The target is the Sporulation initiation factor Spo0A C-terminal domain-containing protein from Evtepia gabavorous.

Target sequence: MNAIIQDIMRPFGVTPRYAGFPMLVASVELYLEDPNRLSAVIDEIYKPAAKRCRCTSDNVERNIRTIIQQAWRKDPAKLREMAGYTLFTYPKVSEFIEIIAREAEKRKKSSV
Binder, starting template: NKFAQLEREFLQALRSLDEEYAENQARGGSSSAEEFRERRRLIIENYPIFRAELLEEYEREYLQ

Predicted complex (target, then binder):
């Protein structure tokens, strides 16, 4: 999962050096284990991801938001294309987790 | 039609953002009021741009 998300994020200028990068990977993995976690994102995504990354749930949300803002600044058209629906502004963290998870699963299936 | 759909998406994006801001204020979340204002401004600025792009796409189909 980490390598796939690196490839997805590379065109946006987002590298594993971003503090939010491991937090994004953990959040995507948690979502893929149980998509219903998005119904309570703080308790089901941010807190477990914070535990894995040894930080706070607020840090998870804030650092992933920094990544989202960078991706939007770098290539908003590509981010809109990956979303598959209209993005008038950069998405919120829960939406971004879903977008990246969907793209990662698509790339996993096409790497036969 | 695609124009009506874009208008519905625009209005929903504004409504959804206002709801998100209200929830953030009640919860003391990590996002600032300035961030929500910036996102709202982007929605308002991008809607006419996207509508213009949709119109151009429509005109290209008729010219083919």

Every structure and every verdict on binding below is computed by structure prediction; none has been measured.

## Design 1: F10→T

For the F10→T variant, the predicted strength of binding shrinks by a large margin, so the template stays as it is. F10 sits on the binder's first helix, where its aromatic ring lies against F88 in a loop of the target. With threonine there, the model no longer settles on a trustworthy placement, so there are no new contacts to read. A likely reason is that threonine is smaller and more polar, and offers F88 far less greasy surface.

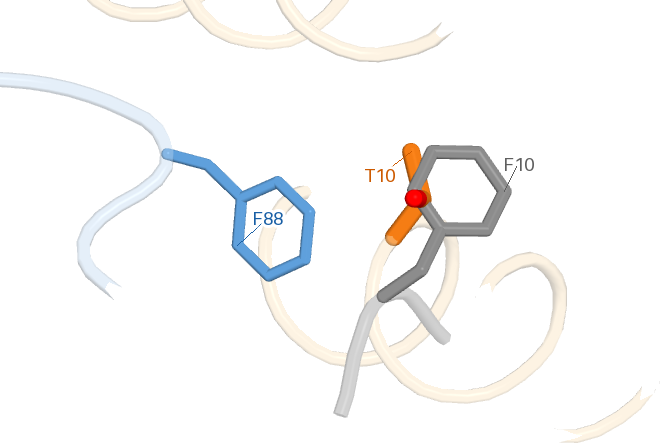
Close-up of F10→T beside target F88, with the old side chain gray, the new one orange and the target blue. Dashes in these pictures mark polar contacts in a single prediction; the text follows the consensus of the predictions, so the two can differ.

## Design 2: S30→D

Within the binder, the S30→D change is predicted to leave affinity for the target about where it was, and the template is kept. S30 lies in the loop between the two helices and hydrogen-bonds to E61 and R65 on the target. Aspartate gives up both bonds and forms a salt bridge with target R62 instead. The negative charge suits an arginine, and the inference is that this gain roughly pays for the loss.

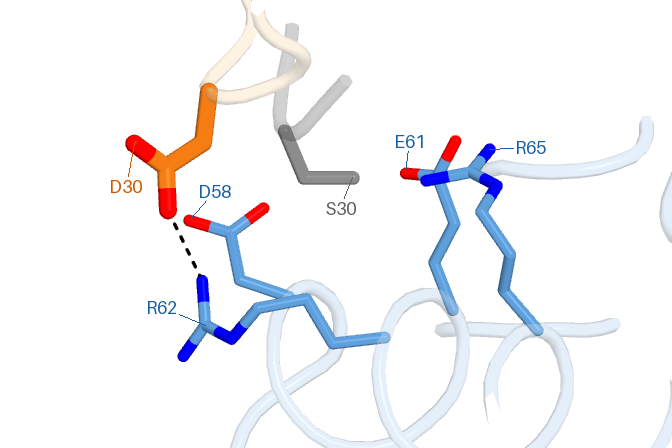
Close-up of S30→D near target residues D58, E61, R62 and R65.

## Design 3: L6→N + L42→Y

Entry L6→N + L42→Y, predicted effect: unfavorable for binding. The template is unchanged. L6, on helix 1, rests against target F88; L42, on helix 2, covers T89 and Y90. Neither replacement is placed with confidence, so its new contacts can't be described. Asparagine is polar where leucine was greasy, which may hurt beside F88, but the two mutations arrive together and the loss can't be assigned to either.

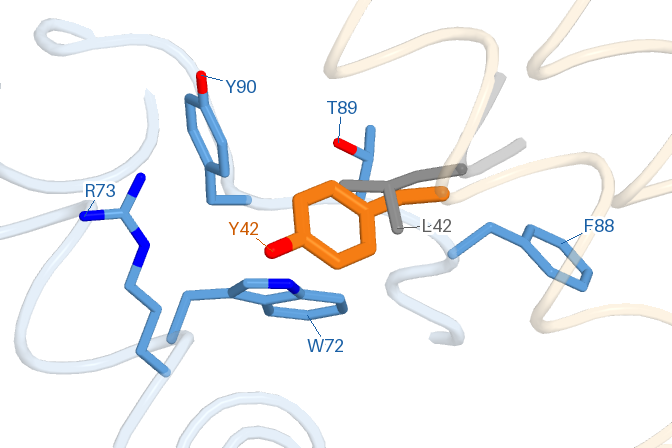
Close-up of L42→Y near target residues W72, R73, F88, T89 and Y90.

## Design 4: F10→L + A13→P

The effect of F10→L + A13→P on binding is predicted to be strongly negative, and the template holds. Both residues are on helix 1 and both touch target F88. The model finds no reliable position for either new side chain. Proline is a poor fit for the middle of a helix, so A13→P may well disturb the shape that presents this face. Whether leucine alone could stand in for F10 remains open, because this pair doesn't separate the two.

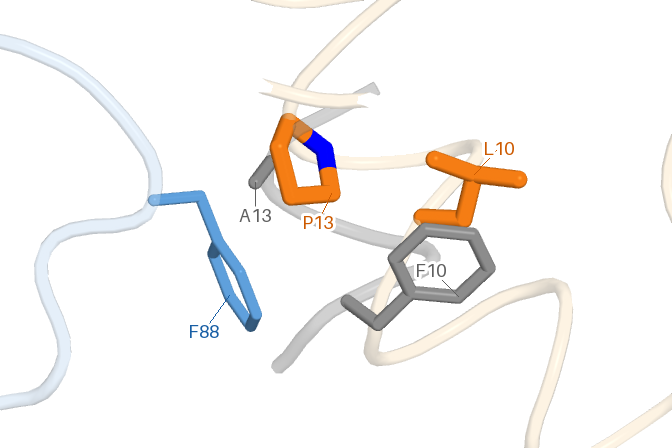
Close-up of F10→L and A13→P beside target F88.

## Design 5: R27→V

For the R27→V variant, the predicted strength of binding persists, near enough, and the template doesn't change. R27 is near the end of helix 1, its long side chain lying along target I42. Valine is too short to keep any steady contact there. Elsewhere, binder E38 picks up a hydrogen bond to target Y90. The single contact at R27 therefore seems to carry little weight in this template.

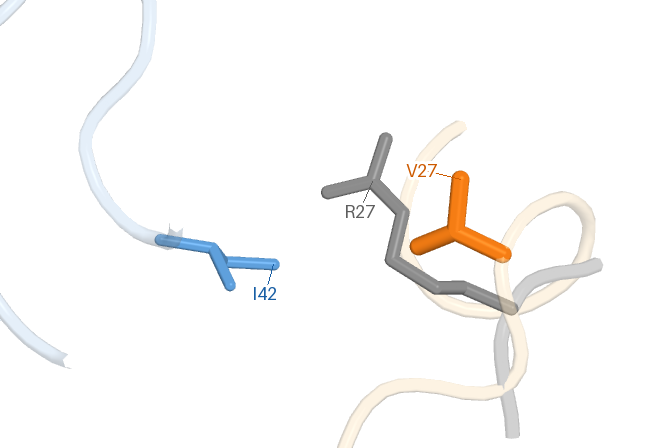
Close-up of R27→V near target I42.

## Design 6: R39→D + L42→V

Within the binder, the R39→D + L42→V change is predicted to decrease affinity for the target, so the template stays. Both positions are on helix 2, and in the template both side chains lie over target T89 and Y90. After the change neither is modelled with confidence. Each new side chain is smaller than the old one, so less cover over T89 and Y90 is a reasonable guess at the cause. The pair doesn't say which mutation matters more.

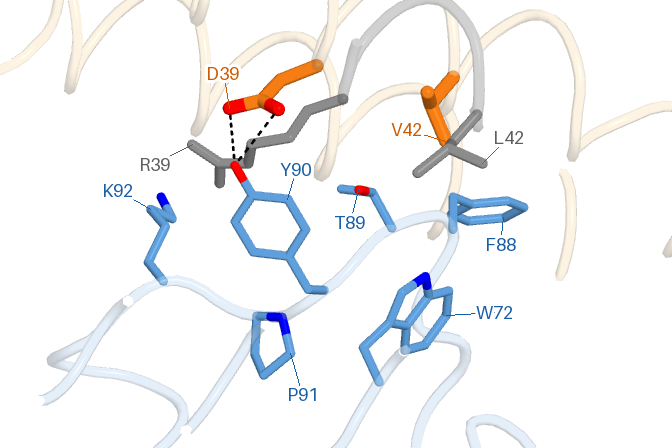
Close-up of R39→D and L42→V near target residues W72, F88, T89, Y90, P91 and K92.

## Design 7: S30→W

Entry S30→W, predicted effect: close to neutral for binding. The template is retained. This is the loop position of Design 2 again, now with a large aromatic side chain. The hydrogen bonds to target E61 and R65 go; in their place tryptophan hydrogen-bonds to D58 and lies against D58 and R62. As with aspartate, one set of contacts is exchanged for another, which may be why the prediction hardly moves.

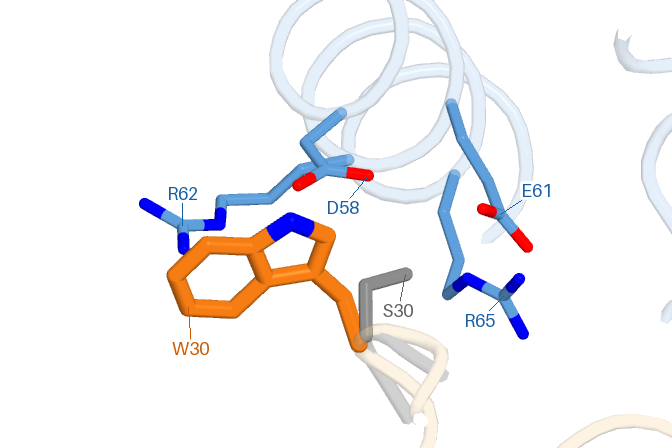
Close-up of S30→W near target residues D58, E61, R62 and R65.

## Design 8: L42→Q + Y47→A

The effect of L42→Q + Y47→A on binding is predicted to be roughly neutral, and the template carries on. Both residues are on helix 2. Glutamine keeps touching target T89 and adds hydrogen bonds to T89 and W72, but loses Y90. At position 47, alanine still reaches F88, though with much less surface than tyrosine. Glutamine's new polar contacts may offset what is lost, but only the pair has been tested.

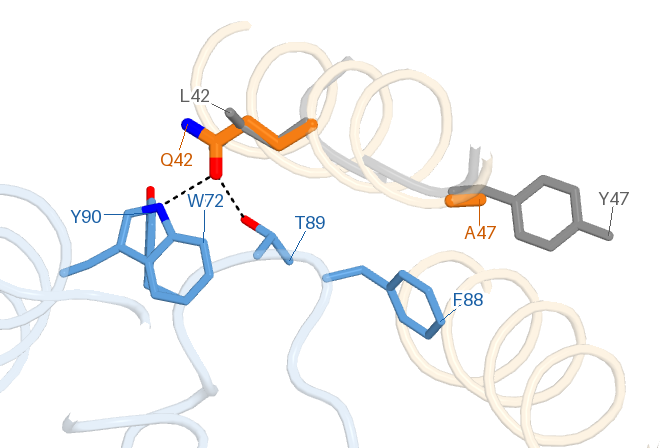
Close-up of L42→Q and Y47→A near target residues W72, F88, T89 and Y90.

## Design 9: R39→M

For the R39→M variant, the predicted strength of binding grows, and M39 joins the template. The arginine on helix 2 covered target T89 and Y90; methionine covers Y90 and K92. On helix 1, S16 now hydrogen-bonds to K92 through both its backbone and its side chain, and L17 rests against K92 too. Two contacts fade: I43 with T89, and F50 with R80. A plausible reason for the gain is that removing arginine takes a positive charge away from the positively charged K92.

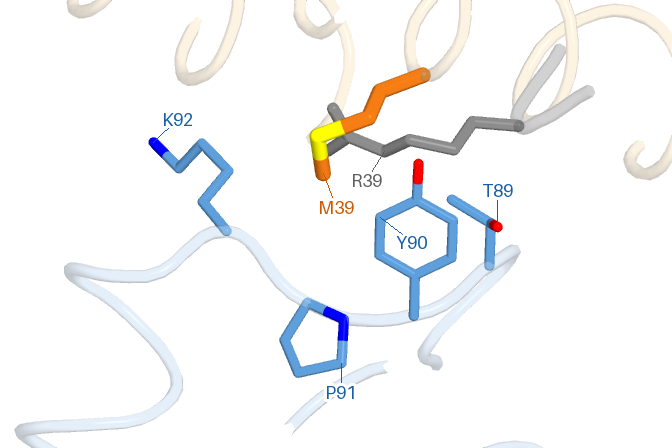
Close-up of R39→M near target residues T89, Y90, P91 and K92.

## Design 10: S16→R

Within the binder, the S16→R change is predicted to decrease affinity for the target sharply, so the template with M39 stays. S16, on helix 1, holds target K92 with its two hydrogen bonds. Arginine loses both and makes a salt bridge with target E98. That new bond evidently doesn't compensate in the prediction, perhaps because arginine brings a long, positive side chain to a spot beside a lysine.

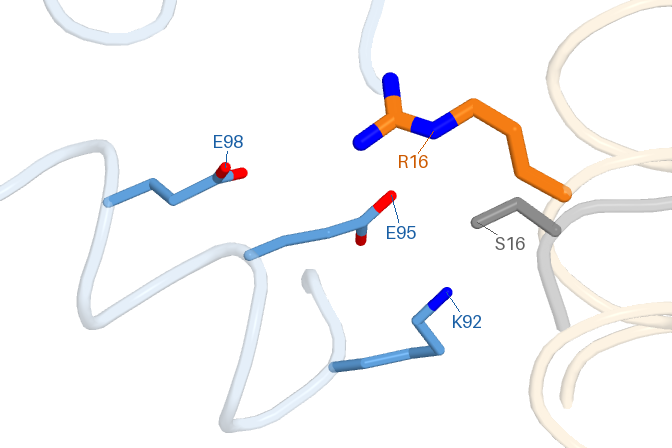
Close-up of S16→R near target residues K92, E95 and E98.

## Design 11: L6→W

Entry L6→W, predicted effect: strongly unfavorable for binding. The template is not updated. Here position 6 is tested alone: leucine, resting on target F88, gives way to a much larger aromatic side chain. The model can't place the tryptophan dependably. It is greasy enough for F88, so size is the likelier problem, with too much bulk for the space leucine fills.

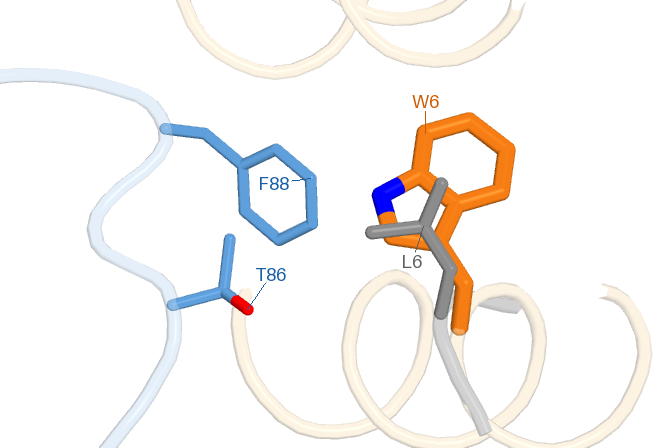
Close-up of L6→W, the variant laid onto the earlier design's pose, near target residues T86 and F88.

## Design 12: N24→S + S31→I

The effect of N24→S + S31→I on binding is predicted to be positive, and both mutations enter the template. N24, late in helix 1, lies against target I42, and serine keeps only a trace of that contact. In the loop, S31 grazes D58 and E61, while isoleucine grazes E61 and R65. The clearer change is next door: S30 now meets E61 and R62 and hydrogen-bonds to E61 through its backbone. S16 loses its backbone bond to K92. The firmer loop may explain the gain, but the pair gives no way to divide the credit.

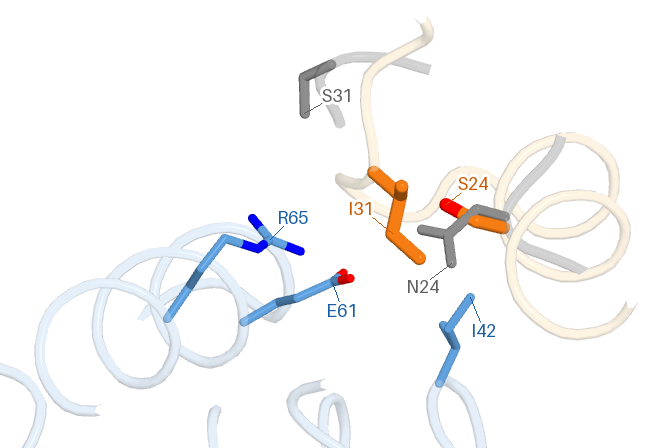
Close-up of N24→S and S31→I near target residues I42, E61 and R65, with the old binder laid onto the new pose.

## Design 13: I31→Y

For the I31→Y variant, the predicted strength of binding shrinks, and I31 remains in the template. Tyrosine makes only light contact with target E61, R65 and K92, one residue more than isoleucine reached. S16 regains its backbone hydrogen bond to K92, while S30 gains a hydrogen bond to E61 and loses one to D58. On paper this looks no poorer than before, so the contacts don't account for the loss.

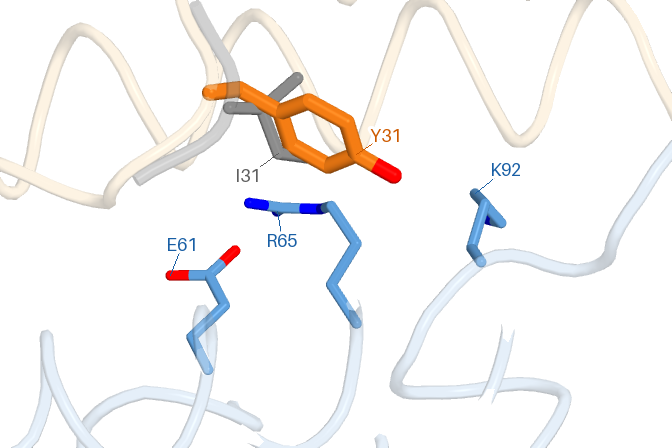
Close-up of I31→Y near target residues E61, R65 and K92.

## Design 14: Y21→E + E53→Q

Within the binder, the Y21→E + E53→Q change is predicted to increase affinity for the target, and both mutations are carried forward. Y21 is on helix 1 and E53 on helix 2, and neither touches the target steadily before or after. The differences appear elsewhere. E23 now meets target A40 and hydrogen-bonds to the backbone of V41, whereas S30 loses its bond to D58 and its packing against E61, and E20 comes near the like-charged E61. The new E23 contacts may help, but the link to either mutation is indirect and unproven.

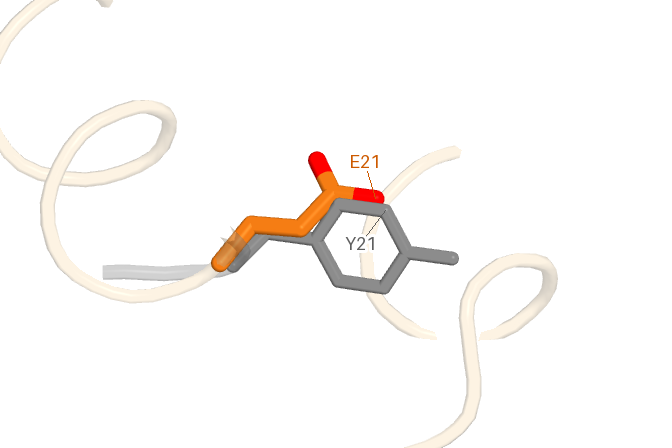
Close-up of Y21→E, with no target residue close enough to be drawn.

## Design 15: E35→Y + N46→G

Entry E35→Y + N46→G, predicted effect: strongly unfavorable for binding. The template stands. Both positions are on helix 2. E35 forms a salt bridge with target R65, and N46 rests against F88 and hydrogen-bonds to its backbone. Tyrosine has no negative charge to pair with R65, and glycine has no side chain to reach F88, so both anchors are probably lost. The model gives no dependable placement for either, and their shares of the damage can't be separated.

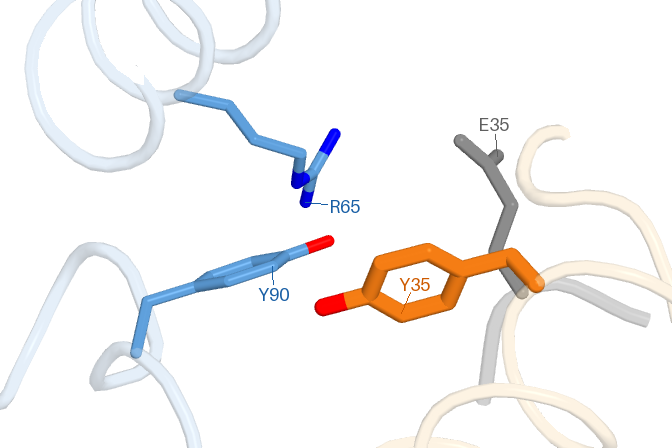
Close-up of E35→Y near target residues R65 and Y90.

## Design 16: S16→V

The effect of S16→V on binding is predicted to be strongly negative, and S16 is kept. Valine is close to serine in size but has no polar group on its side chain. It still touches target K92, yet both hydrogen bonds are gone; I43 gains contact with T89. Arginine at this position lost the same two bonds, so the shared inference is that holding K92 by hydrogen bonding matters here.

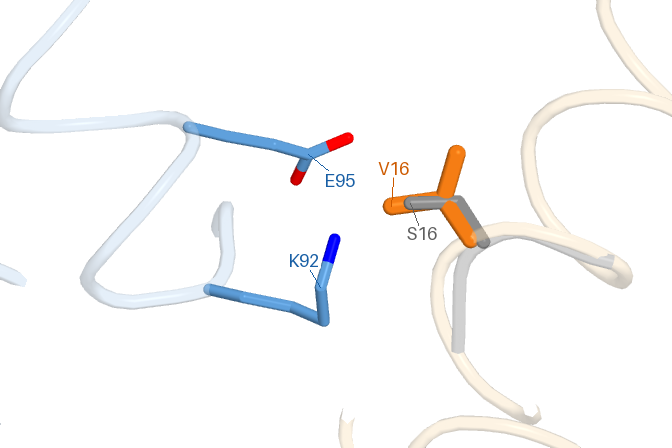
Close-up of S16→V near target residues K92 and E95.

## Design 17: E20→Q

For the E20→Q variant, the predicted strength of binding shrinks greatly, and E20 stays. On helix 1, E20 forms a salt bridge with target K92 and hydrogen-bonds to S94, despite sitting near the like-charged E61. Glutamine is almost the same size but neutral: it still lies against K92, without the salt bridge or the bond to S94. Losing the negative charge beside a lysine is the likely cause.

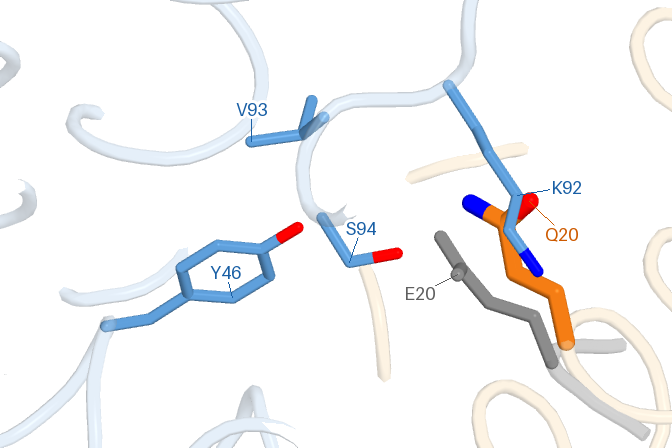
Close-up of E20→Q near target residues Y46, K92, V93 and S94.

## The final design and what the target wants

The overall best is the template after Design 14, carrying Y21→E, N24→S, S31→I, R39→M and E53→Q. It is predicted to bind far more strongly than the start.

Final binder: NKFAQLEREFLQALRSLDEEEAESQARGGSISAEEFREMRRLIIENYPIFRAQLLEEYEREYLQ

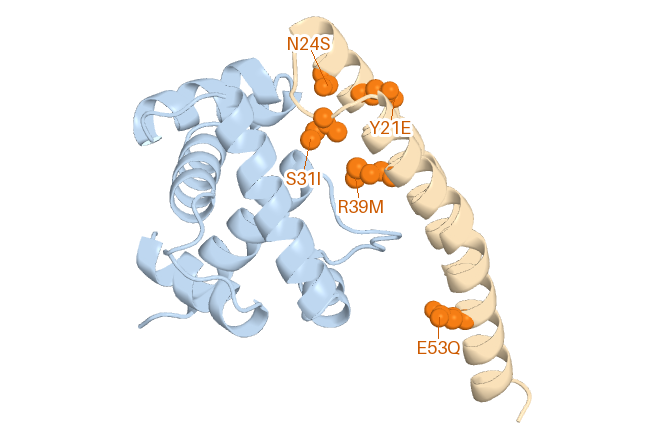
The whole final complex, target pale blue and binder pale orange, with the side chains that differ from the start as orange spheres.

The predictions favor a greasy patch around target F88. L6 and F10 on helix 1 serve it, and the tested replacements suggest a side chain that is hydrophobic and of the right size: threonine at 10 and tryptophan at 6 both fail badly. Avoid proline at 13, though that warning comes from a pair.

The second anchor is K92. It favors a negative charge at E20, a small hydrogen-bonding serine at S16, and an uncharged, greasy methionine at 39. Avoid arginine or valine at 16, and neutral glutamine at 20.

On helix 2, keeping E35 for R65 and N46 for F88 looks prudent, although they were only changed together. L42 is less clear, since all its replacements came in pairs and the one with glutamine was tolerated.

The loop is more forgiving at S30, where aspartate and tryptophan made little difference in the starting template, as did valine at R27. At 31, isoleucine is favored over tyrosine, for reasons the contacts leave open.